A helical minibinder against a HEPN domain protein

Let us begin with a histidine. It sat on a helix of our target, the MAE-28990/MAE-18760-like HEPN domain-containing protein from Alphaproteobacteria, and it offered a binder both a flat ring and a hydrogen-bonding partner. Every structure and outcome here was a computer's prediction of the interface, and none was measured at the bench.

Here is the target: MAASRENLYKAHVKNLRAVEVSFERIMRELNDCLARGDDKTADALTKTTMLLLGAWAENRLRKLAFEPNGFSEHEREMVGAATSQIDSWKKAIEIGFRKRYHVPRADLNTSLPVTARSHYQTLIVILDDNLKPIIEIRNKLAHGQWSRTLNNANDDFSQEMMSRISTENALTVKFKKRLLNYLAQLIQDLVAGNAAFERDFDLHFTNLEHAKRDIDNRPYSSWLMSMQKKYQSGRKARTR

And here is the 77-residue binder we started from: MSLEEQAKALKEIADILLAILEALDARLFAEKAKDPNGPIVKLLERIIQILLPIYEPTKYRYHKVNAAYEKEERAKQ

Computed backbone of the complex, before any changes:
């Protein structure tokens, strides 16, 4: 029994929604723990959100690959044949630009018009800077390396990876999810034959850039202090 | 200035910037073939990097203003 594209799409939509519900519930609990200063629970939940973000990204790409009027069956096979999740995302971006700009084989870095080439290169950099680290963290956490993280050869500790895990927080995970959702929208714009492509792509790309700025510039400590202040004010209002 | 006039001005500026960017890019690839790490290549790359962040917001503003203009025209129907 082979499922149709539409039935597989519906399954991926349901799987993505299930991950989103779990992510939303864990983020709510994480925010509550942060607000009341329960640092040990907050640390465990932060790592859980990193696992869920990795799972979310995988399912978001599967939904994208099966969107109606988007990728062909052969194009979905090319995305699925990639050796890693990051390479699957890169292949999806590549296919989108090749399809939209009619560049089936030539090097995109030399063949795309200057503005499209700038967009393409920006999207690849965003994947390398934001998604690739989350996937690497998720892989280590999935193997139970929460306290001491090993290198890829499993023969020594990785201070770099342990440092990266410690620098992720509730805001960076939330904003990276938003960033990747805009990326998926942009890929859909590229592969679909929408009459309003130039307007839609330009608007969605601006949204992606704003999300990237939020990752780079939003101060976690200020956000955390504000949330803890609101929690204390809410407690005082109830006892009055 | 009317929304129609604003949209036309933004489109003209964006079109001029795009034409300049395309000409610079064509020259950049010609110069890369001669001397890929030369000072002319570096200069052209710098100029393109200055112009892209001027062009992209101009095109974005055009789309926003033109959408508002089209909405205004529909309201006259």
């Amino acid at each position: 029994m082979a499922a149709s594209r539409e039935n597989l799409y519906k399954a991926h939509v349901k799987n993505l929604r299930a991950v989103e519900v779990s992510f939303e519930r864990i983020m709510r609990e994480l925010n509550d723990c942060l607000a009341r200063g329960d640092d040990k629970t907050a640390d465990a939940l932060t790592k859980t959100t990193m696992l869920l973000l990795g799972a979310w990204a995988e399912n978001r790409l599967r939904k994208l690959a099966f969107e109606p009027n988007g990728f062909s069956e052969h194009e979905r096979e090319m995305v699925g044949a990639a050796t890693s999740q990051i390479d699957s995302w890169k292949k999806a971006i590549e296919i989108g630009f090749r399809k939209r700009y009619h560049v089936p084989r030539a090097d995109l870095n030399t063949s795309l018009p200057v503005t499209a080439r700038s967009h393409y290169q920006t999207l690849i950099v965003i994947l390398d800077d934001n998604l690739k680290p989350i996937i690497e963290i998720r892989n280590k956490l999935a193997h139970g390396q929460w306290s001491r993280t090993l290198n890829n050869a499993n023969d020594d500790f990785s201070q770099e990876m342990m440092s990266r895990i410690s620098t992720e927080n509730a805001l960076t995970v939330k904003f990276k999810k938003r960033l990747l959702n805009y990326l998926a929208q942009l890929i859909q714009d590229l592969v679909a034959g929408n009459a309003a492509f130039e307007r839609d792509f330009d608007l969605h790309f601006t949204n992606l850039e704003h999300a990237k700025r939020d990752i780079d510039n939003r101060p976690y400590s200020s956000w955390l202090m504000s949330m803890q202040k609101k929690y204390q004010s809410g407690r005082k209002a109830r006892t009055r | 200035m009317s929304l129609e006039e604003q949209a036309k001005a933004l489109k003209e500026i964006a079109d001029i910037l795009l034409a300049i960017l395309e000409a610079l890019d064509a020259r950049l690839f010609a110069e890369k073939a001669k001397d890929p790490n030369g000072p002319i290549v570096k200069l052209l790359e710098r100029i393109i990097q200055i112009l892209l962040p001027i062009y992209e917001p101009t095109k974005y503003r055009y789309h926003k203003v033109n959408a508002a203009y089209e909405k205004e025209e529909r309201a006259k129907q």

That histidine was the target's His119, in a stretch that also held Val114, Thr115 and Arg117. A second target helix supplied Glu198, Arg199, Asp202, Leu203 and Thr206. The starting binder was the current lead until a mutant beat it, and all mutations were in the binder.

With Y60M in place, predicted binding fell. Tyr60, on the binder's second helix, had rested against the target's Leu203 and Thr206, and the mutant could not be placed with confidence. A flexible methionine may have been a poor substitute for that broad ring.

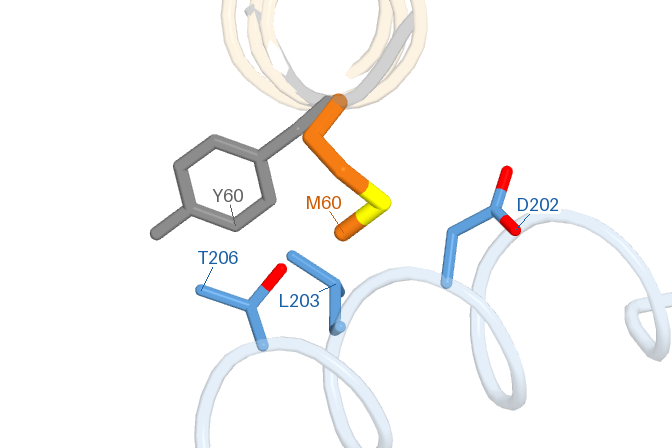
Y60M overlaid on the lead's pose near Asp202, Leu203 and Thr206, with the old side chain gray, the new one orange and target residues blue. Dashes in these pictures mark polar contacts in a single prediction; the text follows the consensus of the predictions, so the two can differ.

The D25E mutant showed a loss of predicted affinity. On the first helix, Asp25 had touched the target's Val114 and formed a salt bridge with Arg117. Glutamate kept the charge, yet no reliable pose emerged, suggesting that length mattered too.

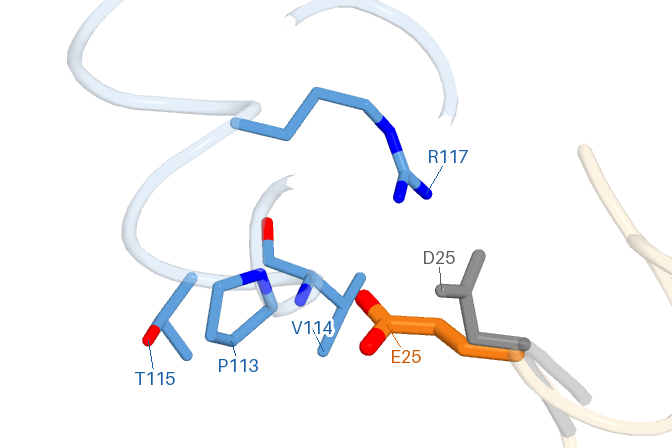
D25E overlaid on the lead's pose beside Val114 and Arg117.

H63K weakened modelled binding. His63, on the second helix, had lain against the target's Arg199 and Asp202 and hydrogen-bonded to the latter. Lysine left the pose uncertain, perhaps because it lacked the compact polar ring.

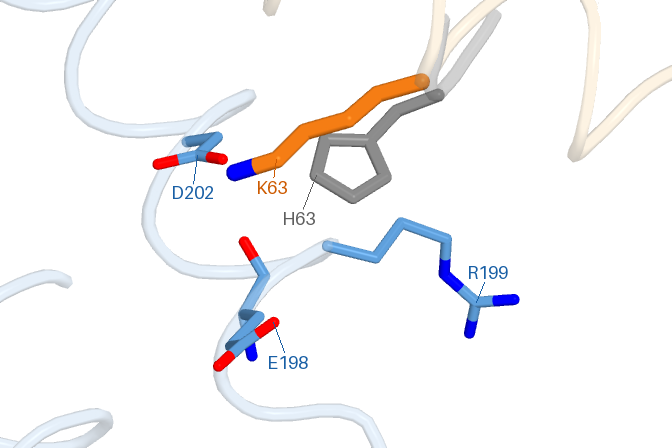
H63K overlaid on the lead's pose near Glu198, Arg199 and Asp202.

Against the current lead, F29M, L52F and K59L together computed as negative for binding. Phe29, on the first helix, had covered the target's Thr110 and Arg117. On the second, Leu52 had met Thr115, and Lys59 had paired with Asp202. With no trustworthy pose, the blame could not be divided.

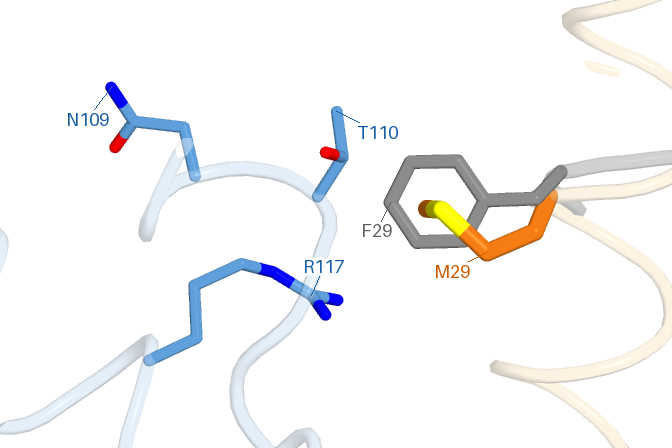
F29M overlaid on the lead's pose near Asn109, Thr110 and Arg117.

With K59M alone, predicted binding dropped, and the binder's placement was unclear. Methionine has much of lysine's shape without its charge, so we can infer that the salt bridge to the target's Asp202 was useful.

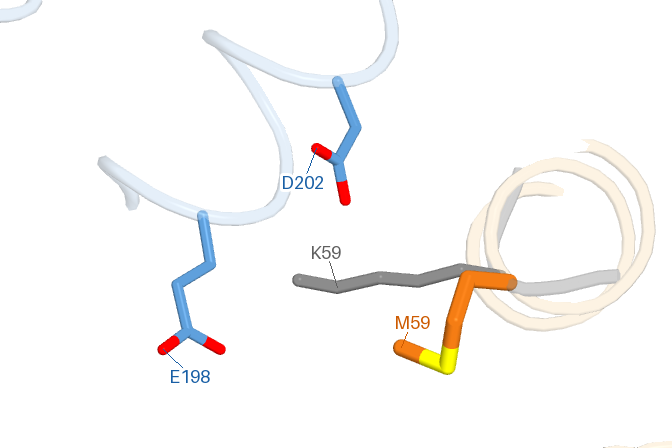
K59M overlaid on the lead's pose facing Glu198 and Asp202.

Combining L21M, E56D and K59S gave a predicted affinity loss. Leu21, on the first helix, had only grazed the target's Val114, while Glu56, on the second, had leaned on His119 and hydrogen-bonded to it. This mutant shortened that acid and removed the charge at 59, and it found no dependable pose.

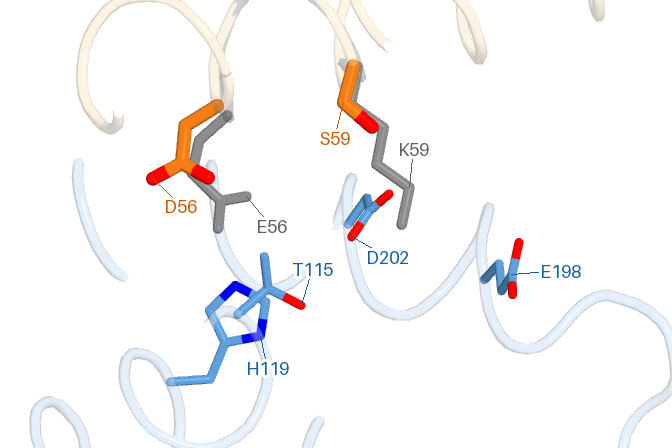
E56D and K59S overlaid on the lead's pose near Thr115, His119, Glu198 and Asp202.

Y55I, K59H and H63F together weakened computed binding. Tyr55 had packed from the second helix onto the target's Thr115, and the other two positions had made polar links to Asp202. Losing those links was a plausible cause, although the pose was too uncertain to tell.

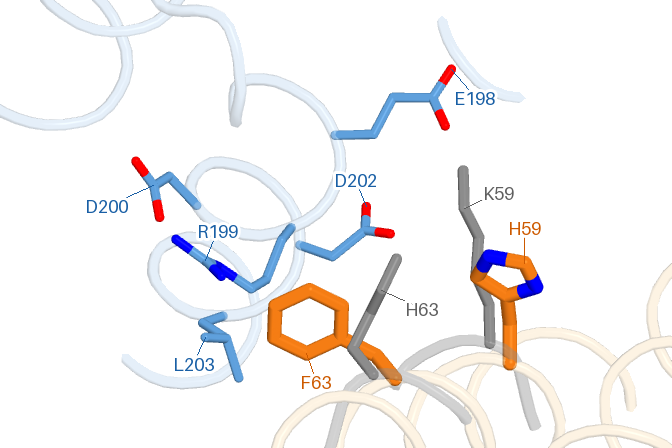
H63F and K59H overlaid on the lead's pose near Glu198, Arg199, Asp202 and Leu203.

Next to the current lead, L18W, F29Q and K59R came out unfavorable for predicted binding. Arginine preserved the charge at 59, but Phe29 lost its ring, and a bulky tryptophan replaced Leu18, which had brushed the target's Thr115 from the first helix. No clear pose was available to separate these effects.

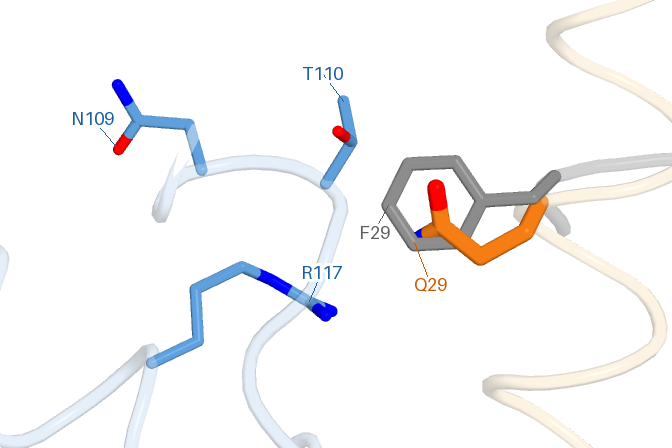
F29Q overlaid on the lead's pose beside Asn109, Thr110 and Arg117.

With L18M, E22Q and E56R in place, predicted binding stayed about level. Met18 now packed on the target's Thr115, and Gln22 skimmed Val114 as the glutamate had. Arg56 traded His119 for a hydrogen bond to Ser118 and a salt bridge to Glu209, while the binder's Lys59 stopped packing on Asp202. Gains and losses may have cancelled, and the lead was kept.

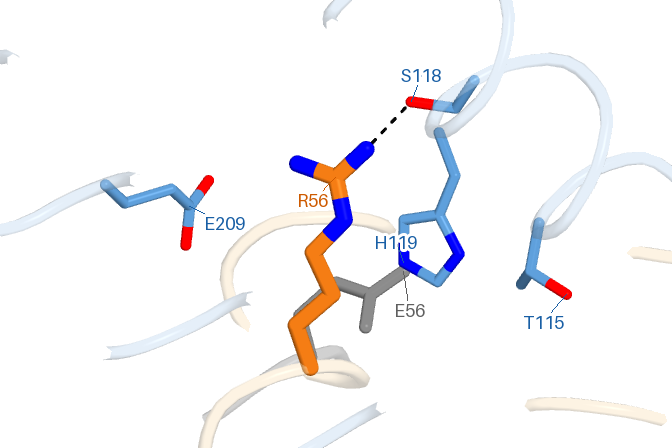
E56R among Thr115, Ser118, His119 and Glu209.

The mutant with L21R, I48E and H63F lost predicted affinity and had no settled pose. Leu21 and the second helix's Ile48 had both been at the fringe of the target's Val114. Charges may have been unwelcome there, but phenylalanine also removed the hydrogen-bonding ability of His63.

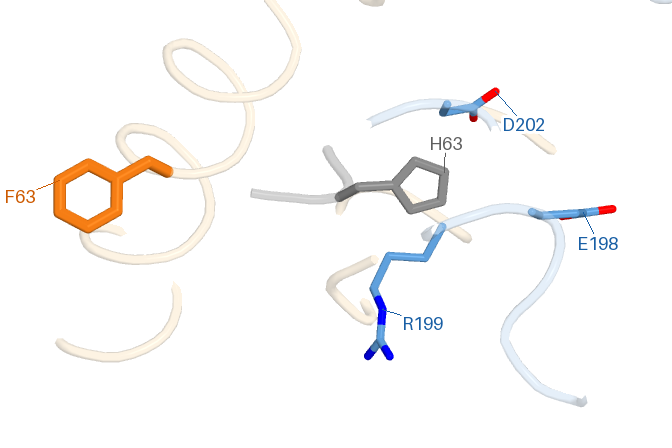
H63F overlaid on the lead's pose near Glu198, Arg199 and Asp202.

L21W, E56R and K64E together reduced modelled binding and left the pose in doubt. Lys64, on the second helix, had made no lasting target contact. Because Arg56 had been tolerated in other company, suspicion fell on the large tryptophan or the charge reversal at 64, though neither was tested alone.

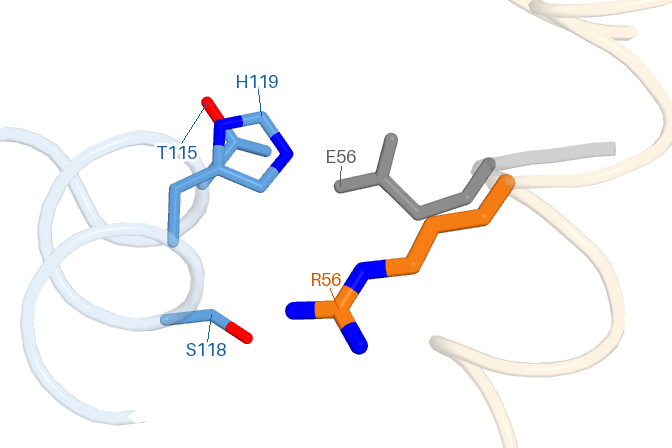
E56R overlaid on the lead's pose near Thr115, Ser118 and His119.

Compared with the current lead, E56F computed as strongly positive for binding. Glutamate had hydrogen-bonded to the target's His119, but it also sat close to the like charge of Asp202. Phenylalanine removed that acid and packed across Thr115, Ser118 and His119. Elsewhere in the binder, His63 gained contact with Leu203, and Lys59 stopped packing on Asp202 while keeping its salt bridge. The likely lesson was that this patch valued a broad nonpolar face over a hydrogen bond. This mutant became the current lead.

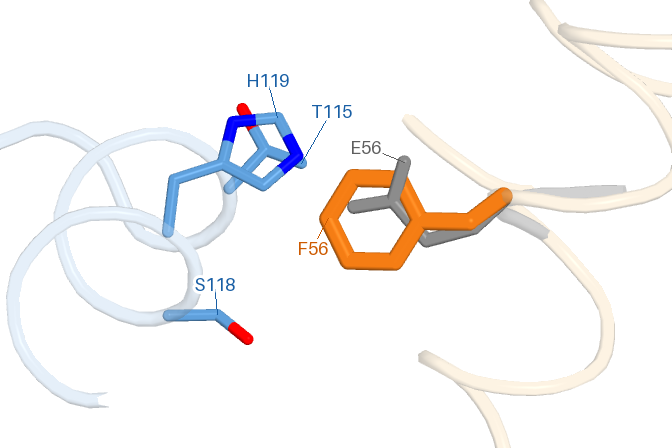
E56F against Thr115, Ser118 and His119.

With I40A, P57R and K59R added, predicted binding rose. Positions 40 and 57, on the second helix, made no steady target contact before or after. Lys59 had been bridging the target's Glu198 and Asp202, and arginine kept those bridges while also packing on Glu198. The binder's His63 moved its hydrogen bond from Asp202 to Glu198 and left Leu203, and Tyr60 gained contact with Asp202. Arginine's broad charged tip may have suited the paired acids, but replacing a helical proline could also have helped. All three mutations were carried into the current lead.

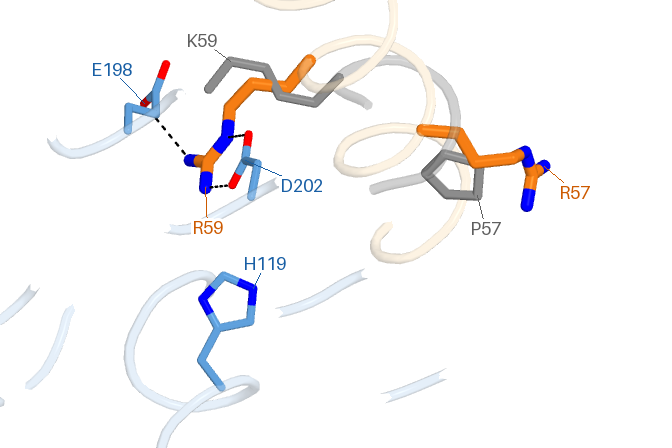
K59R and P57R with His119, Glu198 and Asp202.

The D25Q mutant gave a loss in predicted affinity. Glutamine still touched the target's Val114, packed on Arg117, and hydrogen-bonded to both Arg117 and the backbone of Leu112. Those neutral interactions apparently did not repay the lost salt bridge.

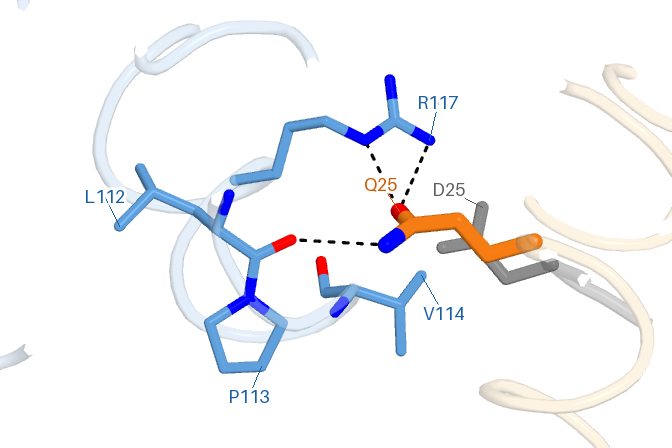
D25Q among Leu112, Pro113, Val114 and Arg117.

D25E, tried on this newer lead, weakened computed binding. Glutamate retained the Val114 contact and the Arg117 salt bridge, but the binder's Phe29 came away from the target's Thr110. As with the earlier D25E mutant, the shorter aspartate seemed the better fit.

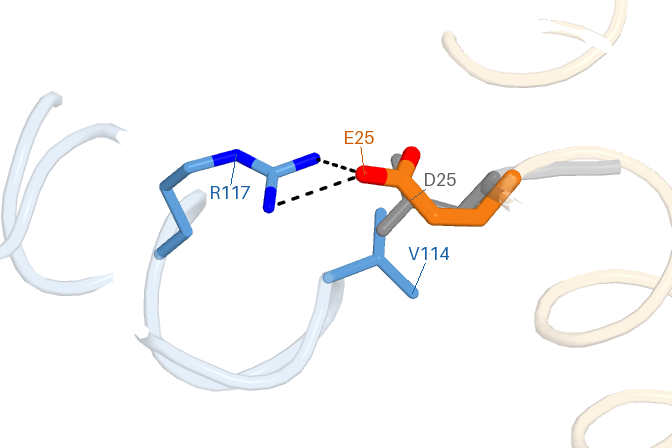
D25E beside Val114 and Arg117.

Against the current lead, L52F was sharply negative for predicted binding. Leucine had packed on the target's Thr115, whereas phenylalanine met Val114 and Ser118 instead. The ring was probably too large for the leucine's place, although the contacts alone did not explain so steep a fall.

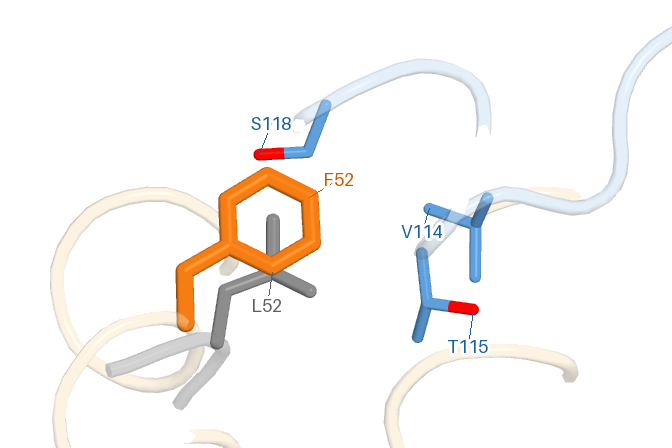
L52F near Val114, Thr115 and Ser118.

With F56S, R59K and H63E in place, predicted binding fell steeply, and no convincing pose remained. Serine gave up the ring that had covered the target's Thr115 and His119, lysine replaced the arginine, and glutamate put a negative charge where His63 had met Glu198. Any of these could have contributed.

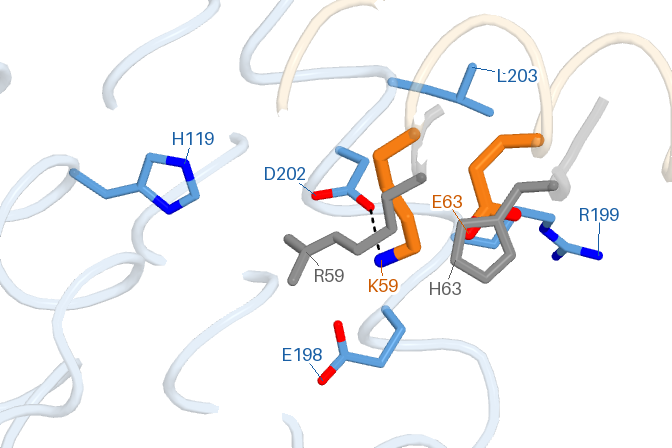
H63E and R59K overlaid on the lead's pose near Glu198, Arg199 and Asp202.

The mutant carrying L18F, F29I and F56L showed a large predicted affinity loss. Phe18 made no steady target contact, Ile29 no longer held Thr110 or Arg117, and Leu56 reached His119 but not Thr115. Smaller aliphatic groups seemed to cover less than the rings they replaced, though the mutations could not be judged separately.

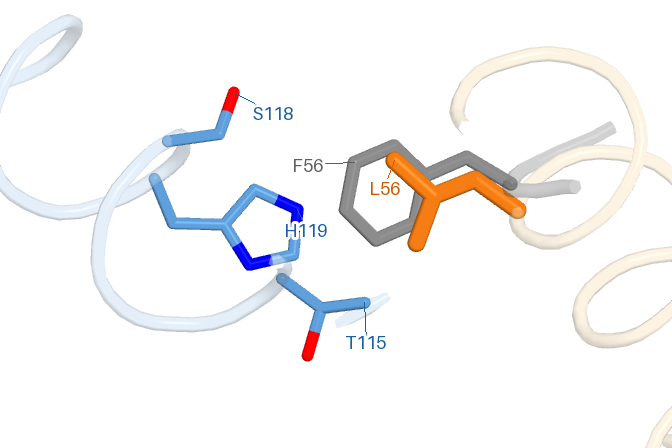
F56L near Thr115, Ser118 and His119.

The best design overall therefore carried I40A, E56F, P57R and K59R. It had a confidently modelled interface and was predicted to bind far better than the start.

Here is its sequence: MSLEEQAKALKEIADILLAILEALDARLFAEKAKDPNGPAVKLLERIIQILLPIYFRTRYRYHKVNAAYEKEERAKQ

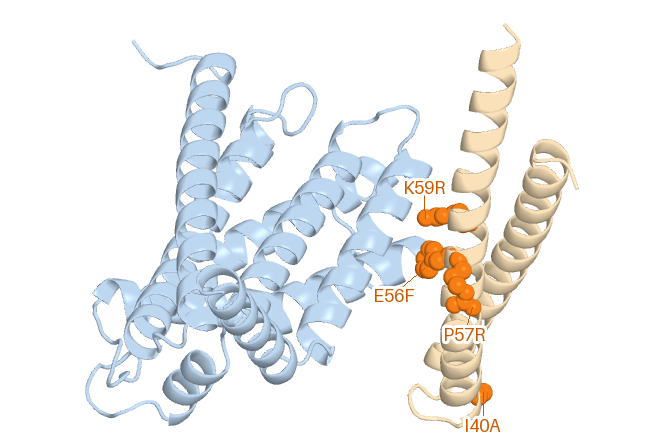
The final complex, with the target pale blue, the binder pale orange and the side chains changed from the start as orange spheres.

So what did this target want? The predictions favored an aromatic ring at binder position 56, spread over the target's Thr115 and His119, with Leu52 and Tyr55 also resting on Thr115. They favored a short acid at 25 for the target's Arg117, with Phe29 alongside. Facing the target's Glu198 and Asp202, they favored a positive charge at 59, arginine in the best design, supported by a hydrogen-bonding histidine at 63 and a tyrosine at 60 that reached Thr206.

They argued against lengthening or neutralizing Asp25, enlarging Leu52 to a ring, removing the charge at 59, or swapping Tyr60 for methionine or His63 for lysine. Giving up the rings at 29 and 56 also looked costly, although those replacements came only alongside other mutations.